User: The target is bacterial ferrous iron transport protein A: MSRSLADLVPGESGLILTIAGDDAIATRILEMGLTPGARVAFVRTAPLGDPLEVEVRGYRLSLRRQDATRVLLDASSGTPPSASGKSNASP
The starting antibody Fv is: VH: QVQLVQSGAEVKKPGSSVKVSCKASGGSLSSSIISWVRQAPGQGLEWMGGILLIEDQINYAQKFQGRVTITADESTSTAYMELSSLRSEDTAVYYCARQNVQYGPGFEIWGQGTMVTVSS VL: DIQMTQSPSTLSASVGDRVTITCRASRDVDDVLAWYQQKPGKAPKLLIYLASNLQSGVPSRFSGSGSGTEFTLTISSLQPDDFATYYCQQGRFNDGATFGGGTKVEIK

Structure prediction before any mutation:
């Protein structure tokens, strides 16, 4: 199963692999700057569990959980096995 | 390619306000962060605030909170910065700058700057 | 807002010299840091984004490194065109997107 942005917990990050779909929602997600190759971090959820607050390239976005499932992450290709976080130090 | 064209130079008295415009041409602003950066003569760059247009999210530098208002009109592709209660130390060149969130971080496109002179 | 401390404020060097400019952030900014070059009477020009990525069209003698709170811009072999003032900027939009104080590079 592919990891999505919706599967992260606060403090985790991942590299965006692709955006699922070719519809208006996928277009909107790309226009927000959630593009392949960007690192996205999960900041927090609203008290009722939705929407999510995420951070990409230094700015924050509000994203519904169902839309966050469209943001597929590359857990295996650029991320150290033990860590996804706010630190950008490379081993 | 997007270009940013700013309104012309202004001479203002202390206590007044100034509103500077920044018109984008050659592309959409929908994926933009538009920021305002000032530079007093002989001094460094100072971020004043910006707007993330897709979210209508506005952030101001703490130094300018309460004196600066940033707005945008997407129908005219124009952003605005209004600085109130002007003082002589507000004499500076005011830049608008744009980050396209789809392509890359940083402000790769800058307006030509608007000189605002505040003198009694 | 995150404060950026840039050093040195002024630097004199000769053509061919290796030049190093540093920035320190008051809090962790990850890699969300940019470097700009500015010449008198001109708007700033983006050189480096995300701490280490060279902007398109910028000569390869420019490089950036660092993460977290400590960052460095290096010019490996100074050229006459590199006489300018350089600024770092932390790019965290919700934390003030703050510039460093600048470094004037003077060519002797």
């Amino acid at each position: 199963m592919s990891r999505s942005l919706a599967d992260l917990v606060p403090g985790e990050s991942g590299l965006i692999l692709t955006i699922a779909g070719d519809d208006a929602i996928a277009t909107r997600i790309l226009e927000m700057g959630l593009t392949p190759g960007a690192r996205v971090a999960f900041v927090r959820t609203a008290p009722l569990g939705d929407p999510l607050e995420v951070e990409v390239r230094g700015y924050r976005l509000s994203l519904r959980r169902q839309d966050a499932t469209r943001v597929l992450l590359d857990a295996s290709s650029g991320t150290p096995p033990s860590a996804s976080g706010k630190s950008n130090a490379s081993p | 390619q997007v270009q940013l064209v700013q309104s012309g130079a202004e001479v203002k008295k202390p206590g007044s306000s100034v509103k500077v415009s920044c018109k984008a041409s050659g592309g959409s602003l929908s994926s933009s962060i538009i920021s305002w950066v000032r530079q007093a003569p002989g001094q460094g760059l100072e971020w004043m605030g910006g707007i993330l247009l897709i979210e209508d999210q506005i952030n101001y530098a703490q130094k300018f909170q309460g004196r600066v208002t940033i707005t945008a009109d997407e129908s005219t592709s124009t952003a605005y910065m209004e600085l109130s209660s002007l003082r002589s130390e507000d004499t500076a060149v005011y830049y608008c700058a744009r980050q396209n969130v789809q392509y890359g971080p940083g402000f790769e496109i800058w307006g030509q700057g608007t000189m605002v002179t505040v003198s009694s | 807002d995150i404060q950026m401390t840039q050093s040195p404020s002024t630097l004199s060097a000769s053509v061919g010299d290796r030049v190093t400019i540093t920035c320190r952030a008051s809090r962790d900014v990850d890699d969300v840091l940019a470097w700009y070059q500015q010449k008198p009477g001109k708007a700033p020009k983006l050189l480096i984004y995300l701490a280490s990525n060279l902007q398109s069209g910028v000569p390869s003698r420019f490089s950036g490194s660092g993460s977290g709170t400590e960052f460095t811009l290096t010019i490996s072999s100074l050229q006459p065109d590199d006489f300018a003032t350089y600024y770092c900027q932390q790019g965290r939009f919700n934390d003030g997107a703050t510039f460093g104080g600048g470094t004037k590079v003077e060519i002797k």
Where do they meet?

Expert: With each chain numbered sequentially, the antibody covers target Leu30 to Met32 on a helix, Glu55 and Tyr59 to Ser62 on strands, and the loop residues Arg57 and Gly58. Every structure and outcome here is computed, with no experimental confirmation.

User: The first trial is heavy-chain Val101Leu + light-chain Asn94Asp. The valine rests on target Met32, Gly33 and Tyr59; the asparagine grazes target Gly58 to Arg60. Does affinity improve?

Expert: Yes, predicted affinity improves, and this becomes the incumbent, the design that trials build on. The leucine keeps a backbone hydrogen bond to target Arg57 and adds one to Tyr59, while the aspartate forms a salt bridge with target Arg60. Either gain may outweigh the hydrogen bond that heavy-chain Gln57 loses.

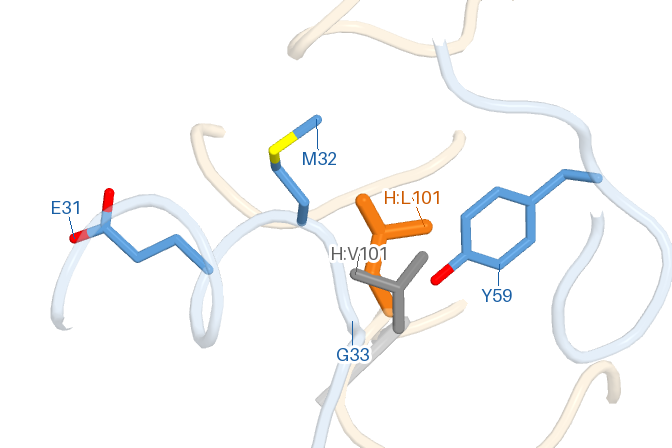
Heavy-chain Val101Leu, old side chain gray and new orange, with target Glu31, Met32, Gly33 and Tyr59 in blue. Throughout, dashed lines are the polar contacts of just the one model drawn; a bond that most other predictions lack is treated as absent in the text.

User: Heavy-chain Leu52Pro + Glu55Tyr replaces residues touching target Tyr59, and Leu61 and Ser62, respectively. Summarise the consequence.

Expert: Greatly reduced predicted binding, with no reliable placement on the target. Proline may distort the loop, though neither replacement is isolated.

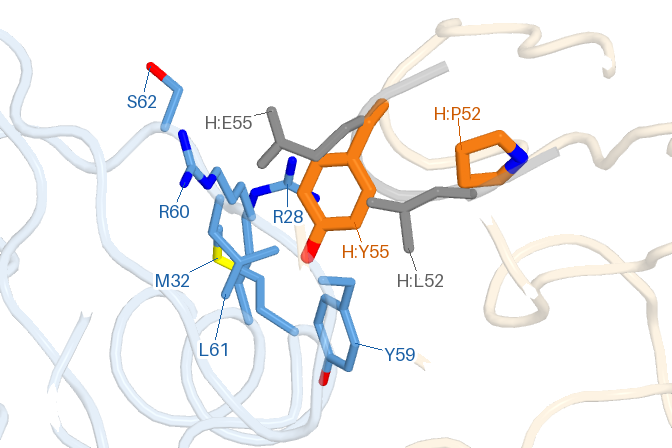
Heavy-chain Leu52Pro + Glu55Tyr on the earlier pose, with target Arg28, Met32 and Tyr59 to Ser62.

User: In heavy-chain Ile54Gln + light-chain Asp31Trp, the isoleucine lies against target Arg28 and Met32; the aspartate has no lasting contact. Is the interaction reinforced?

Expert: No, it is predicted to be severely undermined. The antibody sits differently, with glutamine brushing target Val9 and tryptophan against target Arg64. Losing a hydrophobic contact or gaining a competing one could explain the move.

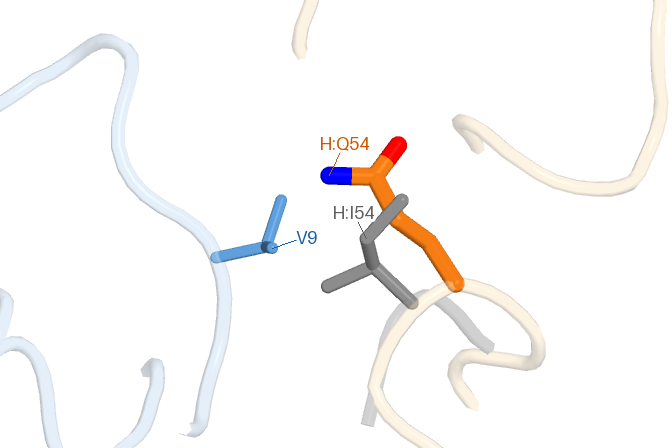
Heavy-chain Ile54Gln near target Val9, with the old binder laid onto the new pose.

User: What would you anticipate from heavy-chain Leu101Gly + light-chain Phe93Tyr? Both old side chains touch target Tyr59, and the leucine also meets Met32.

Expert: A steep decline in predicted binding, without a dependable pose. Glycine removes hydrophobic bulk and tyrosine adds a hydroxyl; either might upset the packing.

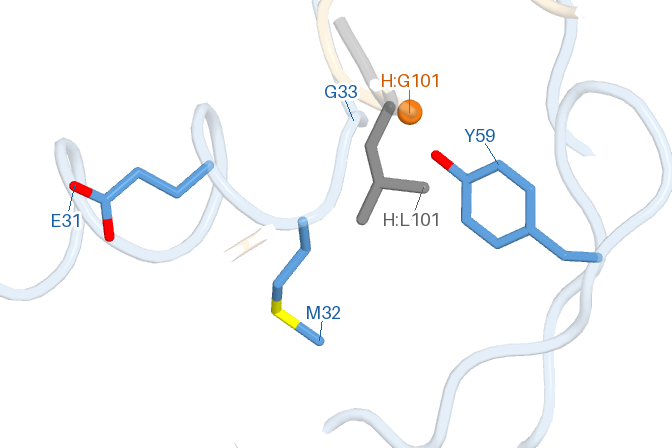
Heavy-chain Leu101Gly on the earlier pose, with target Glu31 to Gly33 and Tyr59.

User: Heavy-chain Ile54Ala + Leu101His changes two residues resting on target Met32. Does affinity rise?

Expert: No, predicted affinity drops sharply, and no clear pose emerges. Shrinking one side chain and making the other polar probably strips the methionine of its hydrophobic cover.

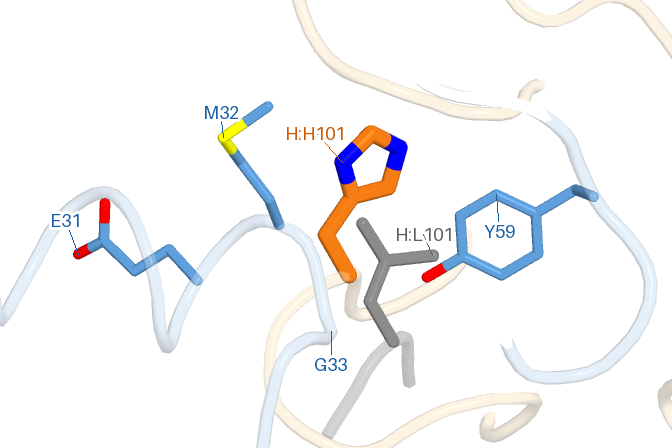
Heavy-chain Leu101His with target Glu31 to Gly33 and Tyr59.

User: In heavy-chain Leu52Lys + light-chain Arg92Phe, the leucine touches target Tyr59, and the arginine pairs with target Glu55 near Arg60. What is the effect?

Expert: Much weaker modelled binding, with the placement unresolved. Putting charge into a hydrophobic contact and removing a salt bridge are both plausible costs.

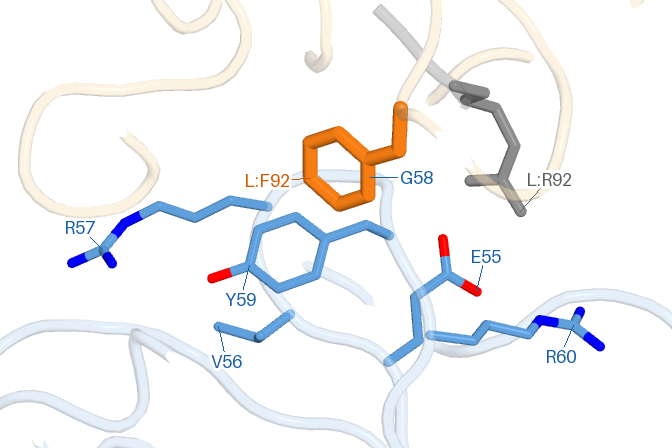
Light-chain Arg92Phe on the earlier pose, with target Glu55 to Arg60.

User: Is the interaction strengthened by heavy-chain Glu55Asn + Gln57Ala? The glutamate touches target Leu61 and hydrogen-bonds to the Ser62 backbone; the glutamine skims target Arg60.

Expert: No, it is predicted to stay about the same, so the incumbent remains. Asparagine hydrogen-bonds to the backbone of target Arg60, and alanine makes no stable contact. Gains and losses elsewhere appear to cancel.

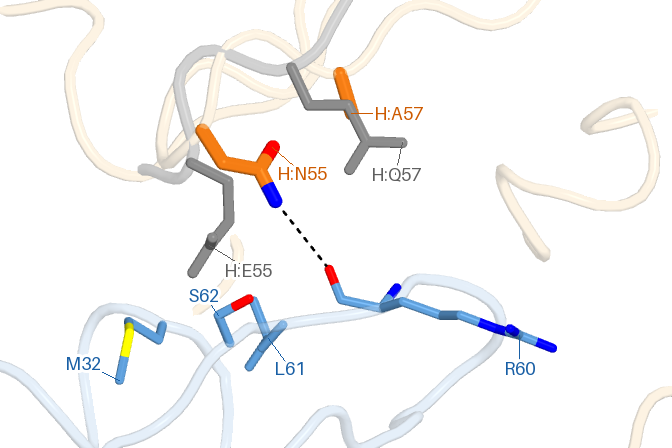
Heavy-chain Glu55Asn + Gln57Ala with target Met32 and Arg60 to Ser62.

User: What do you expect of heavy-chain Leu101Ile + Gln102Tyr? The leucine meets target Met32 and Tyr59, the glutamine target Leu30 and Thr35.

Expert: A large decline in computed binding. Isoleucine keeps the leucine's contacts, and tyrosine hydrogen-bonds to the backbone of target Glu31, a bond that heavy-chain Ser31 loses. These contacts do not explain so large a drop.

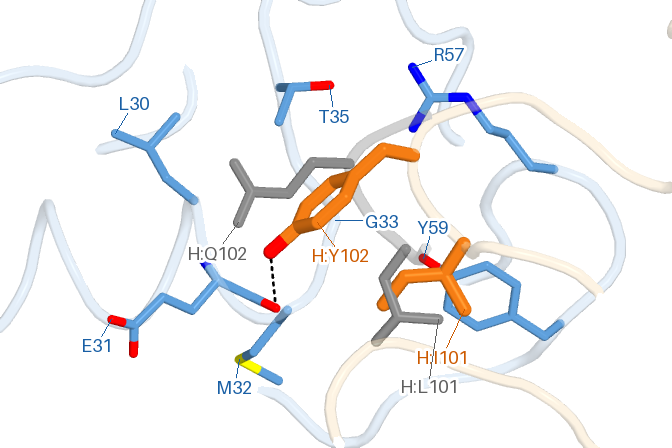
Heavy-chain Leu101Ile + Gln102Tyr with target Leu30 to Gly33, Thr35, Arg57 and Tyr59.

User: Heavy-chain Glu55Asp + Leu101Ile alters the partners of target Leu61 and Ser62, and of Met32 and Tyr59. Is affinity higher?

Expert: No, predicted affinity falls far. The shorter aspartate only grazes the strand, and isoleucine lacks the backbone bond to target Arg57. Both isoleucine variants fare badly, hinting that branching near the backbone fits poorly, though neither isolates it.

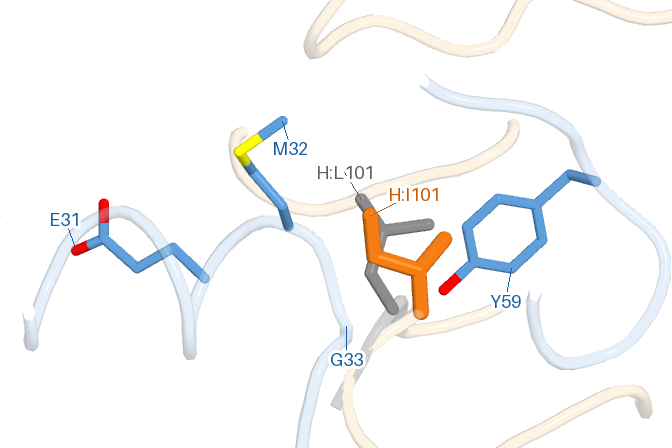
Heavy-chain Leu101Ile with target Glu31 to Gly33 and Tyr59.

User: Sum up heavy-chain Glu55Val + light-chain Asp30Asn. The glutamate contacts target Leu61 and Ser62; the aspartate just reaches target Asn88.

Expert: Reduced predicted binding. Valine merely brushes target Met32, and asparagine target Gly85 to Ser87. The lost strand contacts seem the likelier cause.

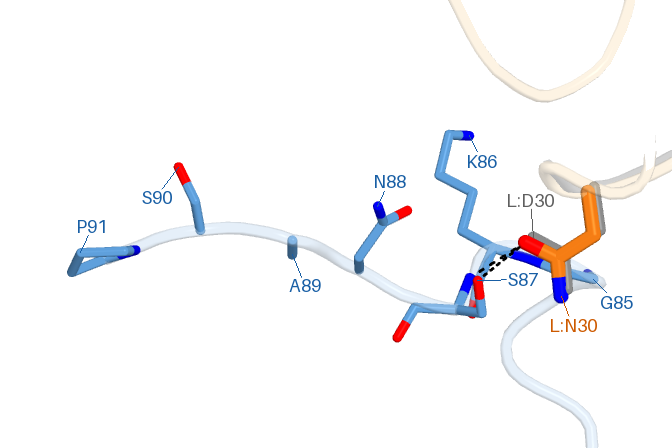
Light-chain Asp30Asn with target Gly85 to Pro91.

User: Does heavy-chain Leu101Pro + light-chain Asp30Tyr reinforce the interaction? The leucine's backbone bonds to target Arg57 and Tyr59, while the aspartate skims target Asn88.

Expert: No, it is predicted to be badly undermined, with no trustworthy pose. Proline lacks an amide hydrogen and restricts the loop, which may disrupt those bonds.

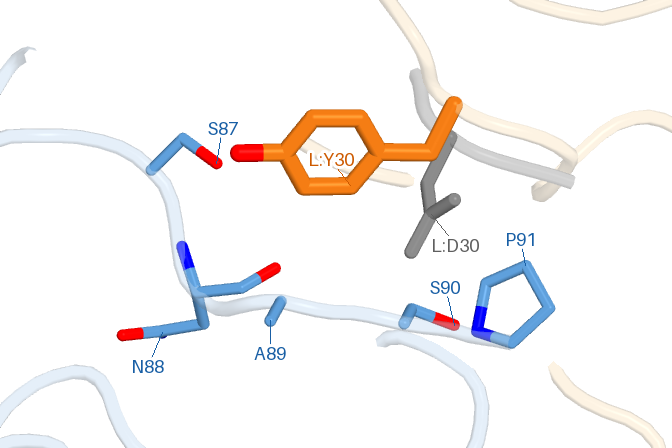
Light-chain Asp30Tyr on the earlier pose, with target Ser87 to Pro91.

User: What would follow from heavy-chain Leu101Phe + light-chain Asp30Leu? The old leucine sits against target Met32 and Tyr59, and the aspartate grazes target Asn88.

Expert: A major decline in modelled binding, leaving the pose uncertain. The aromatic ring may be too bulky for the space that leucine fills.

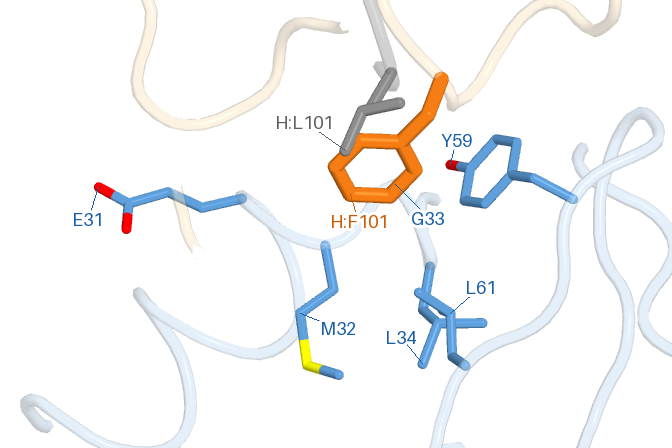
Heavy-chain Leu101Phe on the earlier pose, with target Glu31 to Leu34, Tyr59 and Leu61.

User: In heavy-chain Tyr103Glu + light-chain Arg92Lys, the tyrosine brushes target Arg57, and the arginine pairs with target Glu55 close to Arg60. Does affinity improve?

Expert: Yes, predicted affinity improves, and both replacements join the incumbent. Lysine keeps the salt bridge without crowding positively charged target Arg60, which plausibly eases repulsion, although light-chain Asp30 now approaches the like charge of target Glu55. The new glutamate has no lasting contact, but may still contribute.

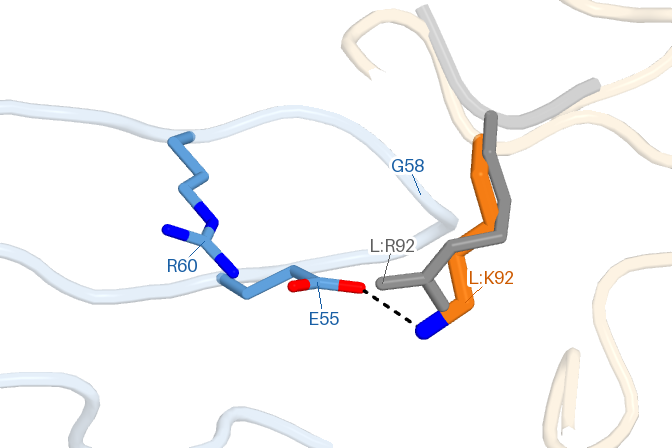
Light-chain Arg92Lys with target Glu55, Gly58 and Arg60.

User: Summarise heavy-chain Glu55Leu + Gln99Asp. The glutamate now only rests on target Leu61; the glutamine lightly touches target Arg57 and Tyr59.

Expert: Greatly reduced predicted binding. The pose shifts, with leucine against target Tyr59 and Leu61 and aspartate unengaged. Light-chain Val32 and Phe93 lose their packing against target Arg57 and Tyr59 respectively, which may be the cost.

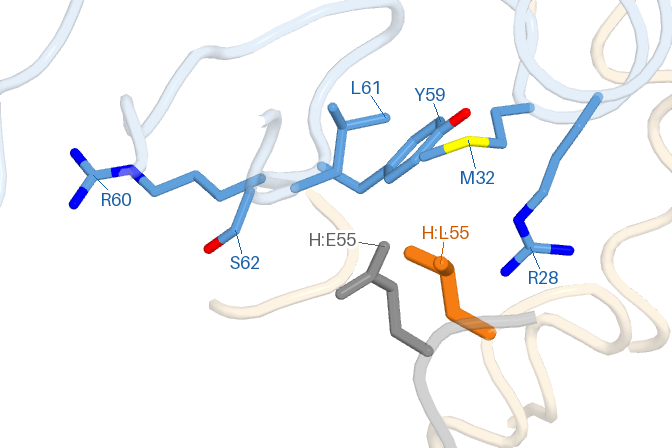
Heavy-chain Glu55Leu with target Arg28, Met32 and Tyr59 to Ser62.

User: Heavy-chain Glu55Leu + light-chain Phe93Tyr changes the partners of target Leu61, and of Gly58 and Tyr59. Is the interaction strengthened?

Expert: No, it is expected to be much weaker, and no convincing pose appears. Both trials with this tyrosine end that way, suggesting that its hydroxyl is poorly accommodated, though it is never tested alone.

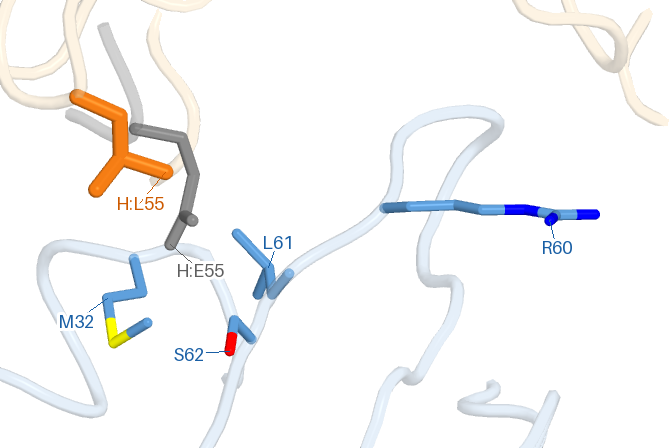
Heavy-chain Glu55Leu on the earlier pose, with target Met32 and Arg60 to Ser62.

User: What do you anticipate for heavy-chain Ser30Arg + Glu55Leu? The serine has no regular contact, and the glutamate lies against target Leu61.

Expert: A decline in predicted binding. Leucine keeps that contact, while arginine forms a salt bridge with target Glu31 but nears target Arg28. Repulsion may offset the bridge, or leucine may suit its position poorly.

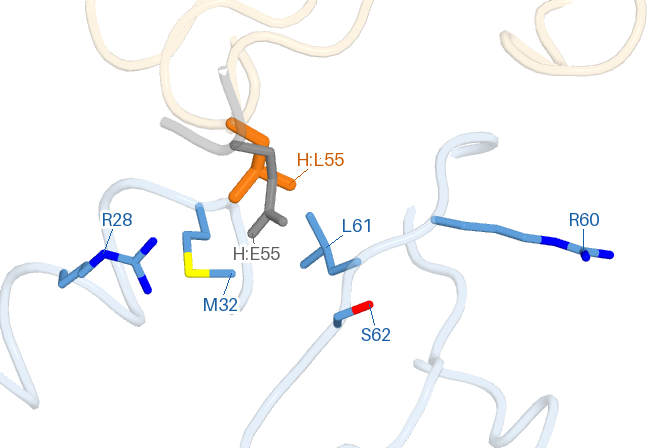
Heavy-chain Glu55Leu with target Arg28, Met32 and Arg60 to Ser62.

User: Does heavy-chain Leu101Glu + light-chain Gly91Gln raise affinity? The leucine covers target Met32 and Tyr59; the glycine grazes target Arg57 and Gly58.

Expert: No, predicted affinity drops steeply, without a reliable pose. A carboxylate probably suits this hydrophobic patch badly, and glutamine may crowd the target loop.

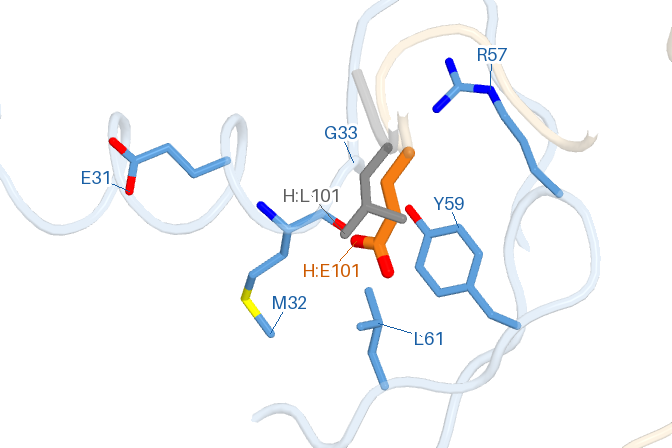
Heavy-chain Leu101Glu on the earlier pose, with target Glu31 to Gly33, Arg57, Tyr59 and Leu61.

User: Which design is best overall?

Expert: The incumbent with heavy-chain Val101Leu + Tyr103Glu and light-chain Arg92Lys + Asn94Asp. Its predicted binding is far better than the starting design's, with moderate confidence in the interface.

Its sequence is: VH: QVQLVQSGAEVKKPGSSVKVSCKASGGSLSSSIISWVRQAPGQGLEWMGGILLIEDQINYAQKFQGRVTITADESTSTAYMELSSLRSEDTAVYYCARQNLQEGPGFEIWGQGTMVTVSS VL: DIQMTQSPSTLSASVGDRVTITCRASRDVDDVLAWYQQKPGKAPKLLIYLASNLQSGVPSRFSGSGSGTEFTLTISSLQPDDFATYYCQQGKFDDGATFGGGTKVEIK

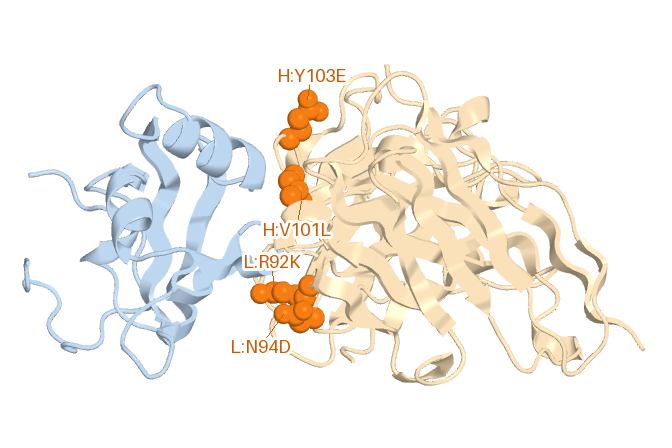
The whole final complex, target pale blue and binder pale orange, with side chains that differ from the start as orange spheres.

User: What does this target want from a binder?

Expert: The predictions favor hydrophobic cover for target Met32 and Tyr59. Heavy-chain Leu101 spans both, heavy-chain Ile54 meets the methionine, and heavy-chain Ile33 and Leu52 join light-chain Phe93 on the tyrosine. The backbones of heavy-chain Leu101 and light-chain Phe93 also hydrogen-bond to target Arg57 and Gly58 respectively.

Around that core they favor well-placed charge: lysine at light-chain 92 for target Glu55, and aspartate at light-chain 94, although its initial bridge to target Arg60 is not among the final contacts. Heavy-chain 55 does best as glutamate, with asparagine apparently tolerated.

Because the replacements come in pairs, individual blame is tentative. Still, the predictions argue against tiny, rigid, beta-branched, aromatic or charged residues at heavy-chain 101, against giving up the large aliphatic side chains at heavy-chain 52 and 54, against hydrophobic residues at heavy-chain 55, and against tyrosine at light-chain 93.